# Nanobody mutations against constitutive ornithine decarboxylase

The target is constitutive ornithine decarboxylase from Gammaproteobacteria.

Target sequence, possibly a single domain: MTSLRLSEAEGRVAAEGALPYPPGVLCVVPGEVWGGAVLRYFLALEEGVNMLPGFSPELQGVYSETDPDGIKRLYGNVLKA

Starting nanobody, numbered sequentially rather than by an antibody scheme: QVQLQESGGGLVQPGGSLRLSCAASGLPSSIIGLGWFRQAPGKEREFVAMILRVLAYTDYADSVKGRFTISRDNGKNTVYLQMDSLKPEDTAVYYCAAWSIGILDWTDEGDVDSWGQGTQVTVSS

Backbone model:
Amino acid sequence: MTSLRLSEAEGRVAAEGALPYPPGVLCVVPGEVWGGAVLRYFLALEEGVNMLPGFSPELQGVYSETDPDGIKRLYGNVLKA
Amino acid sequence: QVQLQESGGGLVQPGGSLRLSCAASGLPSSIIGLGWFRQAPGKEREFVAMILRVLAYTDYADSVKGRFTISRDNGKNTVYLQMDSLKPEDTAVYYCAAWSIGILDWTDEGDVDSWGQGTQVTVSS
Repeated sequence: MTSLRLSEAEGRVAAEGALPYPPGVLCVVPGEVWGGAVLRYFLALEEGVNMLPGFSPELQGVYSETDPDGIKRLYGNVLKA
Repeated sequence: QVQLQESGGGLVQPGGSLRLSCAASGLPSSIIGLGWFRQAPGKEREFVAMILRVLAYTDYADSVKGRFTISRDNGKNTVYLQMDSLKPEDTAVYYCAAWSIGILDWTDEGDVDSWGQGTQVTVSS
């Protein structure tokens, strides 16, 4: 499996399940294709992490990293293409 | 208070172009993105395009991909919708939209935090 920015994950197959905690209505399960409303939801959370310093959602299956440019991005694990 | 002011609508021939502007003011840090919906007569308001404020990620409705481009002016909180290769089916009132953090799906009009008053775009011979 390979780690990718979620902003680049559309069309890729999730290697592990991803969901916000506490559990919401949107998640991806292992083997599902990233896209649609689930991807949009996580990308909105990613923006929120950068806009509001106190905003710190607890996420499973996606991982927040601060890139060298100082921007926080969410990463997910996907199956190799 | 978030205020959104659209401009740039008008009458244009099929195949023509228009550029819409939305001047935003009063944007708190909780507003994560700006964009556009449209509503044709007798139809529901539908998502057109959006851009996130920090990450500059853009998304488009399938019906406009490749023809419309959303962009922004970082210094003025103004977003633009460049509409090329316009078709009669693009005829609608175009609404500027703003989204707050905590939304579930930015393509859902029910998740929009604030709306502009709309600008008419008419594509007709």

All structures and binding outcomes here come from prediction, not measurement.

## L52F

Q: Does L52F disrupt the binder's association with the target?

A: No, association is predicted to improve. Leucine at this CDR2 position touches only target E47, whereas phenylalanine also reaches L43 and A44. Binder I32 gains target M51, and packing against E47 shifts from binder V54 to L55. The larger ring probably covers the target helix more fully. This mutant becomes the baseline.

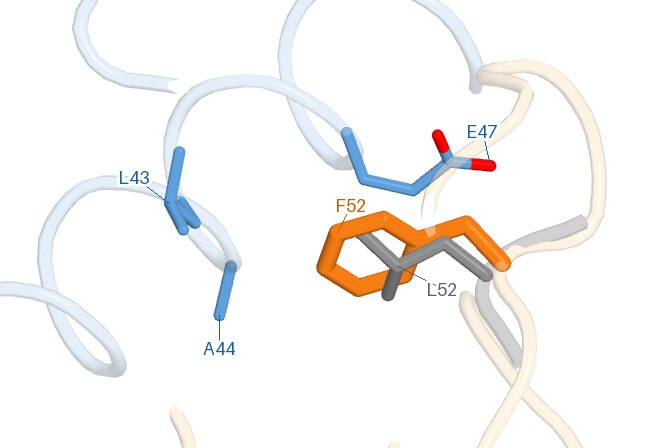
L52F is shown with the old side chain in gray, the new one in orange, and target L43, A44 and E47 in blue. Only one of the repeated predictions is pictured each time, with dashes for its possible hydrogen bonds; the description keeps to bonds found in a majority of the models.

## L55I+Y57P

Q: What does L55I+Y57P do to the interaction with the target?

A: It greatly loosens the predicted interaction. In the baseline's CDR2, L55 lies against target E46 and E47 and hydrogen-bonds to E47 through its backbone, while Y57 meets target S7 and L43. The mutant cannot be placed reliably. Isoleucine's branching or proline's rigidity could distort the loop, but their effects cannot be separated.

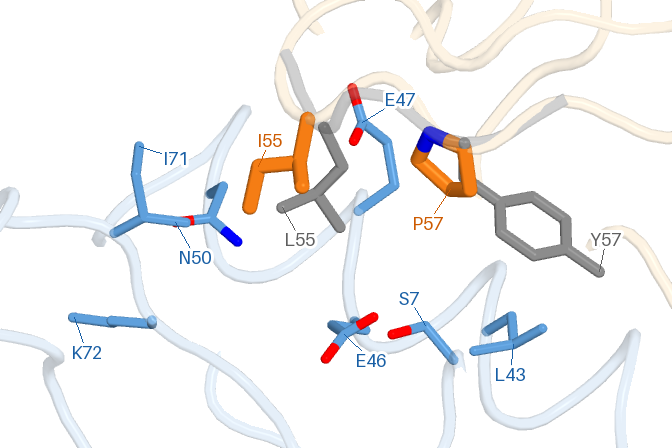
L55I+Y57P is laid onto the baseline pose near target S7, L43, E46 and E47.

## I32V+L55F

Q: What verdict would you give I32V+L55F for binding the target?

A: Very unfavourable; predicted binding falls steeply. Binder I32, in CDR1, rests on target A44, E47 and M51, and binder L55 on E46 and E47. No dependable complex emerges for the mutant. Valine may leave a gap, phenylalanine may crowd its neighbours, or both.

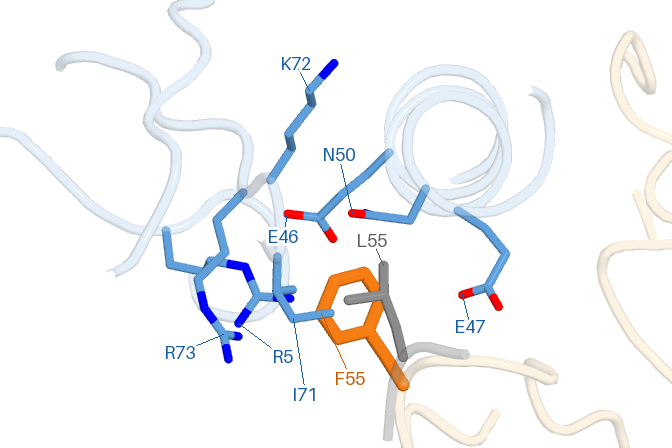
The L55F mutation is shown near target E46, E47, N50 and I71.

## I31V

Q: Does the I31V mutant weaken or strengthen association with the target?

A: It does neither in the prediction. Isoleucine and valine both merely graze target M51 from this CDR1 position, so losing a methyl group probably costs little. The baseline keeps I31.

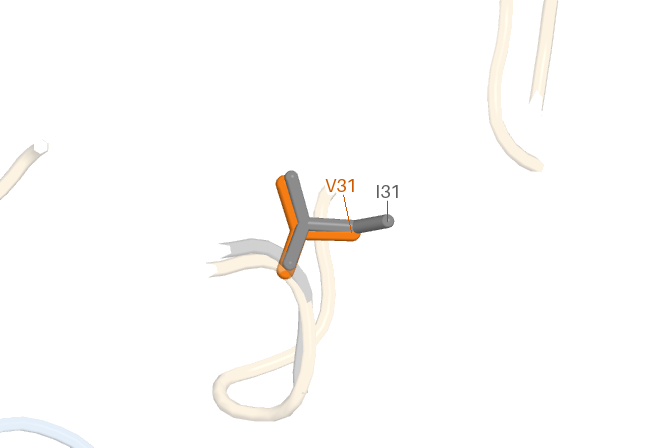
I31V is shown with no target residue near enough to draw.

## L55Y

Q: Is L55Y a better binder, a worse binder, or equivalent?

A: A far worse binder, as modelled. Leucine's packing against target E46 and E47, with its backbone bond to E47, gives way to an uncertain placement. An aromatic ring may be too bulky here, which suggests that L55F could account for the earlier I32V+L55F result.

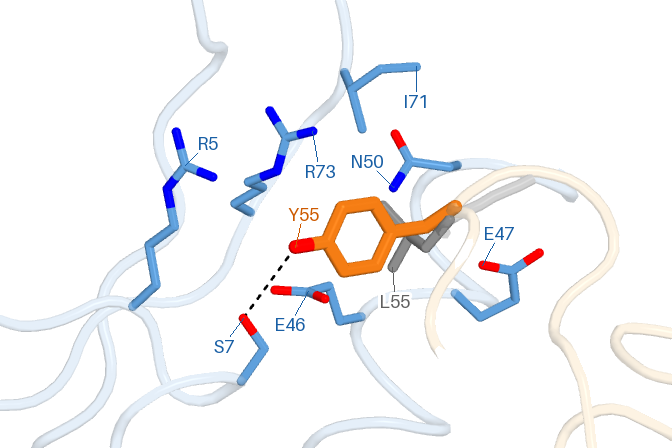
L55Y is shown beside target E46, E47, N50 and I71.

## I32V+F52Y

Q: Does the I32V+F52Y mutant hold on to the target more tightly?

A: Seemingly not; its predicted grip loosens drastically. Binder I32 and F52 both contact target A44 and E47 in the baseline, and the mutant finds no convincing fit. One mutation shortens a side chain and the other adds a hydroxyl, but this pair alone cannot show which matters.

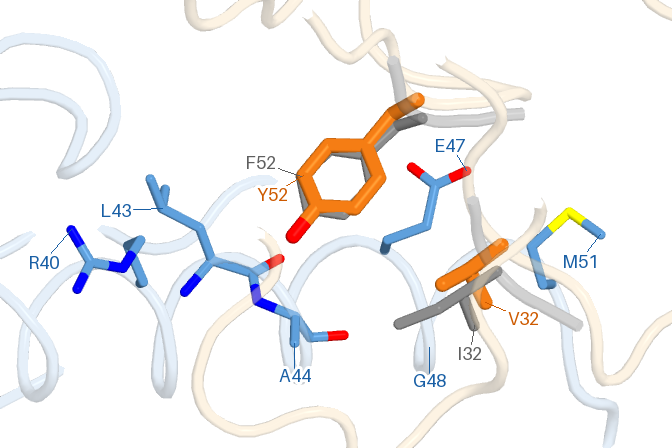
I32V+F52Y is shown with target L43, A44, E47 and M51.

## I101W

Q: Does I101W disrupt the binder's association with the target?

A: Yes, predicted association is severely disrupted. Binder I101, in CDR3, nestles against target G48, L52 and F55, whereas the tryptophan mutant has no trustworthy placement. Glycine's lack of a side chain may leave a hollow that suits isoleucine but cannot hold an indole ring.

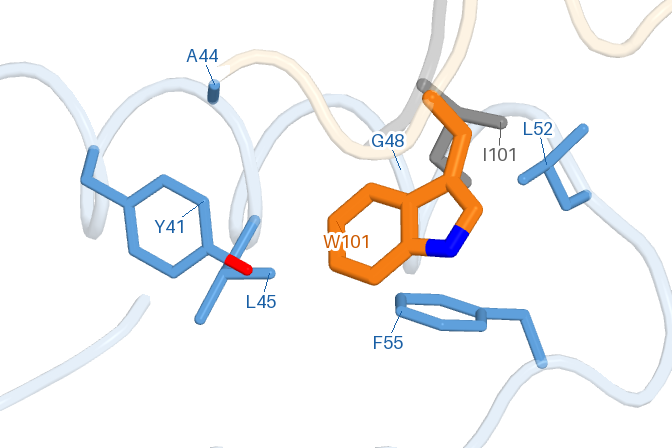
I101W is shown among target A44, G48, L52 and F55.

## F52Y

Q: What does F52Y alone do to the interaction?

A: It loosens the computed interaction sharply. Phenylalanine sits against target L43, A44 and E47, but with tyrosine no reliable complex is found. The added hydroxyl may clash or be buried without a partner. This mutation is enough to explain the I32V+F52Y result, leaving the effect of I32V unknown.

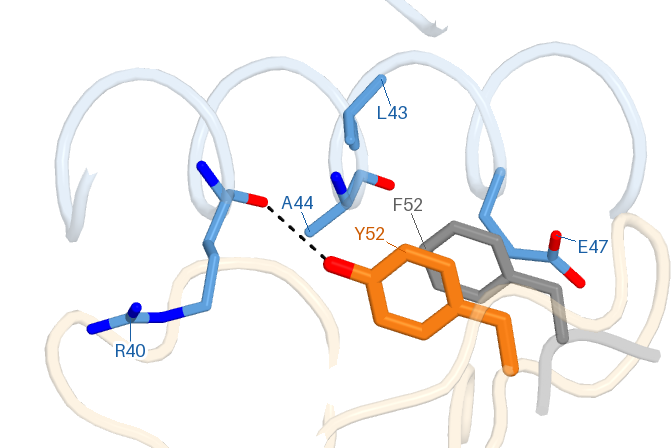
F52Y is shown facing target R40, L43, A44 and E47.

## I101H+T107E

Q: What verdict would you give I101H+T107E?

A: Strongly unfavourable; expected binding drops far below the baseline's. In CDR3, I101 contacts target G48, L52 and F55, and T107 touches target R40. The mutant's position on the target is unresolved. Polar histidine may suit the hydrophobic patch poorly, although neither mutation is tested alone.

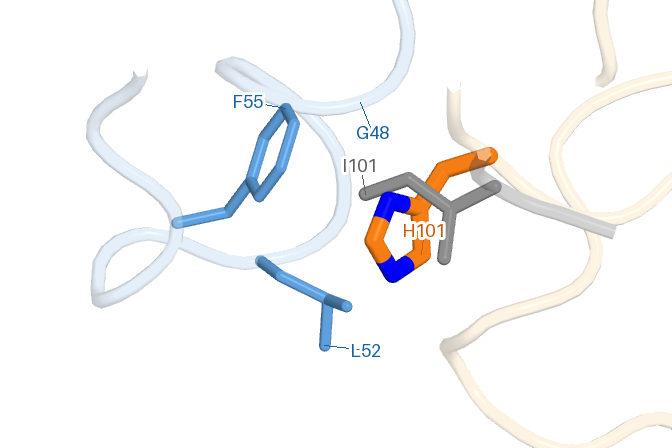
The I101H mutation is laid onto the baseline pose beside target G48, L52 and F55.

## R53P+D105P

Q: Does the R53P+D105P mutant weaken or strengthen association?

A: It weakens predicted association greatly. Binder R53, in CDR2, touches target M51 and makes a backbone hydrogen bond to E47. Binder D105, in CDR3, touches target A37 and forms a salt bridge with R40. The mutant yields no credible pose. Proline lacks both a backbone NH and a charge, so either mutation could remove an anchor.

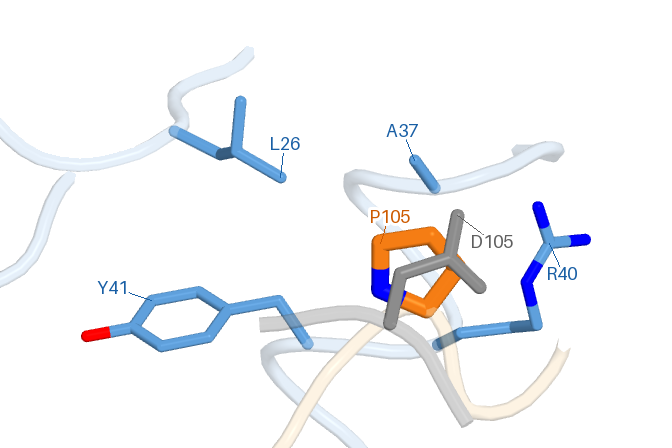
The D105P mutation is laid onto the baseline pose near target A37, R40 and Y41.

## R53L

Q: Is R53L a better binder, a worse binder, or equivalent?

A: Equivalent, by prediction. Leucine keeps the backbone bond to target E47 and the contact with M51. Elsewhere, binder V54 gains packing against E47 and binder D105 loses target A37. Arginine's charge thus appears dispensable, though the baseline retains R53.

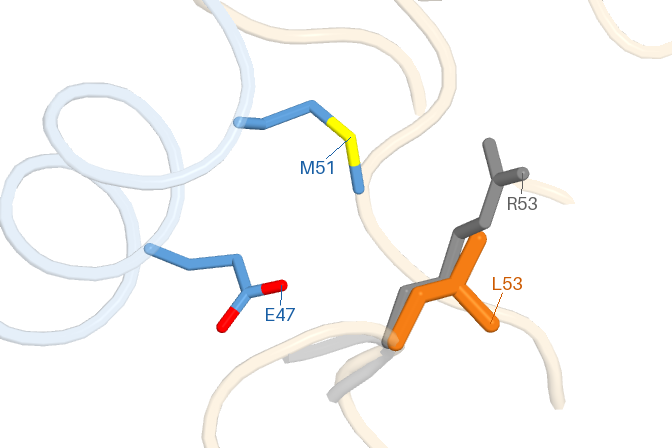
R53L is shown with target E47 and M51.

## T107H

Q: Does the T107H mutant hold on to the target more tightly?

A: Seemingly yes; its modelled grip tightens. Threonine and histidine both lean on target R40, so the contacts do not explain the gain. One possibility is that the flat imidazole ring lies better against arginine. T107H joins L52F in the baseline.

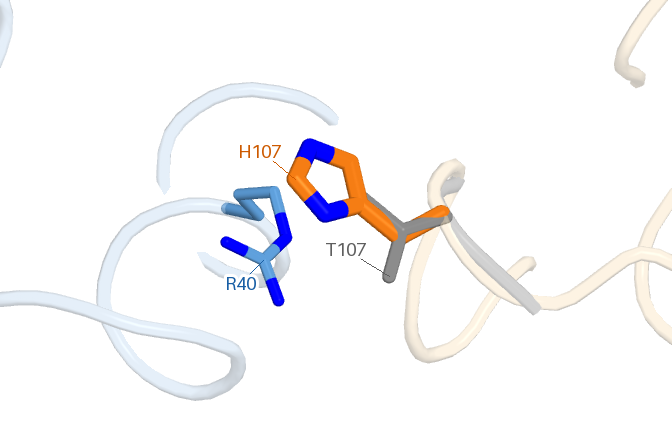
T107H is shown next to target R40.

## L55K

Q: Does L55K disrupt the binder's association with the target?

A: Yes, association is predicted to weaken. Lysine still touches target E46, forms a salt bridge with it and reaches I71, but loses leucine's packing and backbone bond with E47. Binder V54 picks up packing against E47. The new contacts apparently do not repay the loss, and L55 stays.

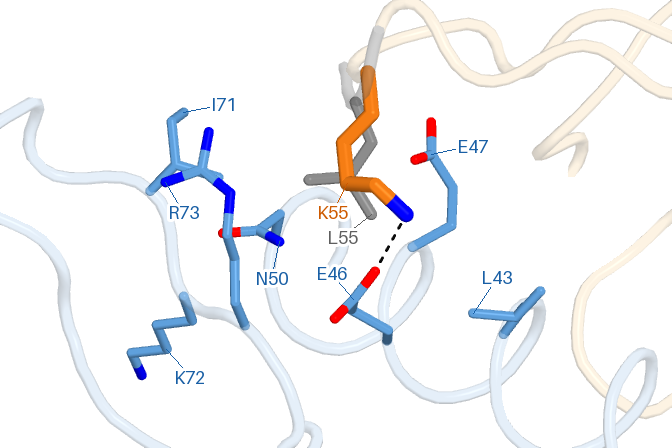
L55K is shown near target E46, E47 and I71.

## V54R+H107E

Q: What does V54R+H107E do to the interaction?

A: Nothing notable; the predicted interaction holds. In CDR2, arginine keeps valine's backbone bond to target E47 and its contact with N50, adding a hydrogen bond to the N50 backbone but losing M51. Binder E107 still touches target R40 and adds a salt bridge. Lost packing or the cost of desolvating charges may offset these bonds. Neither mutation is kept.

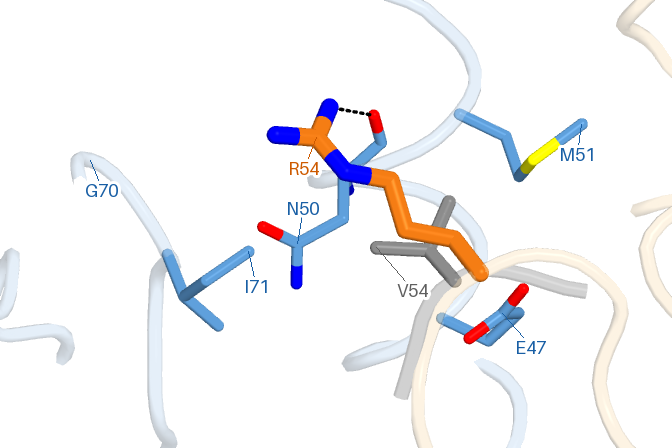
The V54R mutation is shown with target E47, N50 and M51.

## I32R

Q: What verdict would you give I32R?

A: Highly unfavourable; computed binding plunges. Isoleucine fits against target A44, E47 and M51, while the arginine mutant cannot be positioned with confidence. Despite the nearby glutamate, this site is probably too enclosed for a long, charged side chain.

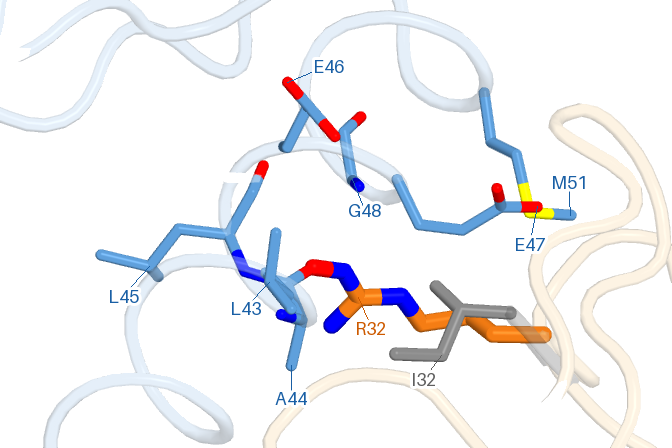
I32R is shown against target A44, E47, G48 and M51.

## W106E

Q: Does the W106E mutant weaken or strengthen association?

A: It weakens modelled association severely. Binder W106, in CDR3, spans target R40, L43 and A44, and no well-defined complex remains after the mutation. Glutamate could in principle pair with R40, but it probably cannot replace tryptophan's broad nonpolar surface.

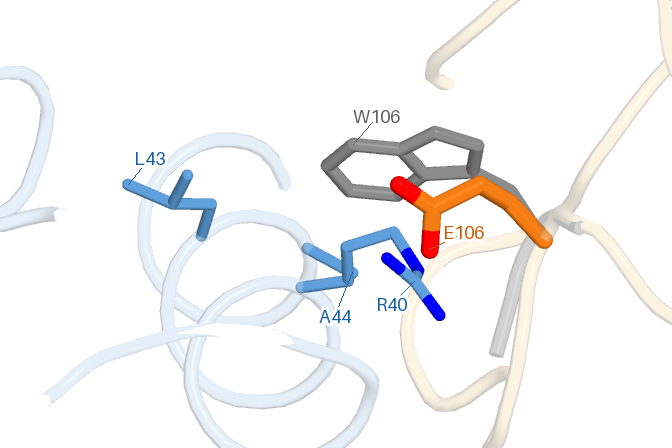
W106E is laid onto the baseline pose beside target R40, L43 and A44.

## V54K+L104Y

Q: Is V54K+L104Y a better binder, a worse binder, or equivalent?

A: A better binder, as predicted. Lysine preserves valine's backbone bond to target E47 and its packing against N50 and M51, and adds a hydrogen bond to the N50 backbone. In CDR3, tyrosine keeps leucine's contact with target Y41 and extends to L26. Either mutation or both could supply the gain, and both enter the baseline.

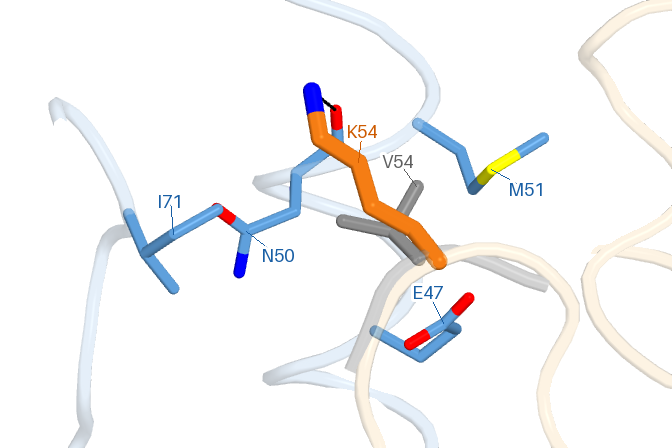
The V54K mutation is shown with target E47, N50, M51 and I71.

## S29P

Q: Does the S29P mutant hold on to the target more tightly?

A: Seemingly not; its predicted grip stays similar. Serine and proline both touch target L52 from CDR1, suggesting that a stiffer backbone here neither helps nor hinders. The baseline keeps S29.

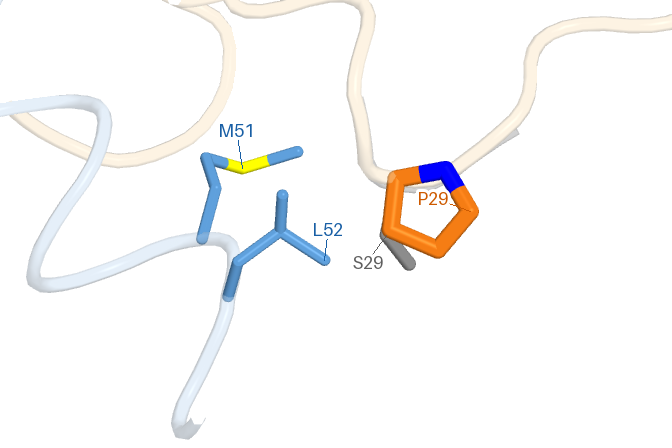
S29P is shown near target M51 and L52.

## What this target wants from a binder

The best design carries L52F+V54K+L104Y+H107's parent mutation T107H. It is predicted to bind far better than the starting nanobody, with moderate confidence in the modelled interface.

Final sequence: QVQLQESGGGLVQPGGSLRLSCAASGLPSSIIGLGWFRQAPGKEREFVAMIFRKLAYTDYADSVKGRFTISRDNGKNTVYLQMDSLKPEDTAVYYCAAWSIGIYDWHDEGDVDSWGQGTQVTVSS

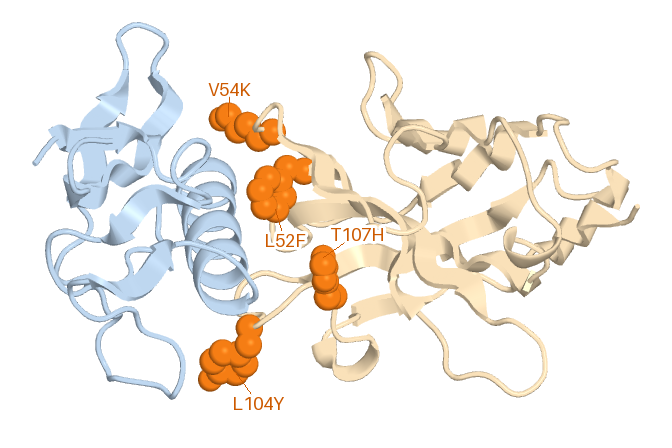
The final complex shows the target in pale blue and the binder in pale orange, with side chains that differ from the start as orange spheres.

The predictions favour close hydrophobic coverage of the target's helical surface from R40 to M51. Binder I32, F52 and W106 surround target A44, joined by I103, which is never varied. Binder I101 meets the patch formed by target G48, L52 and F55. Among the residues tried, the preferences are isoleucine at 32 and 101, phenylalanine at 52 and tryptophan at 106.

They also favour preserving the backbone hydrogen bonds from binder positions 53 to 55 to target E47. Position 53 accepts arginine or leucine, while 55 does best with leucine. Near target R40, the best model keeps the salt bridge from binder D105 and places histidine at 107. Lysine at 54 and tyrosine at 104 are favoured as a pair, and positions 29 and 31 tolerate the changes tried.

The predictions argue against charge at binder positions 32 and 106, a hydroxyl on the ring at 52, tyrosine or lysine at 55, and tryptophan at 101. Prolines at 53, 57 and 105 are suspect, though each appears only in a double mutant. A new salt bridge is no guarantee of better predicted binding: the mutations carried forward all keep their position's existing contacts, and most add to them.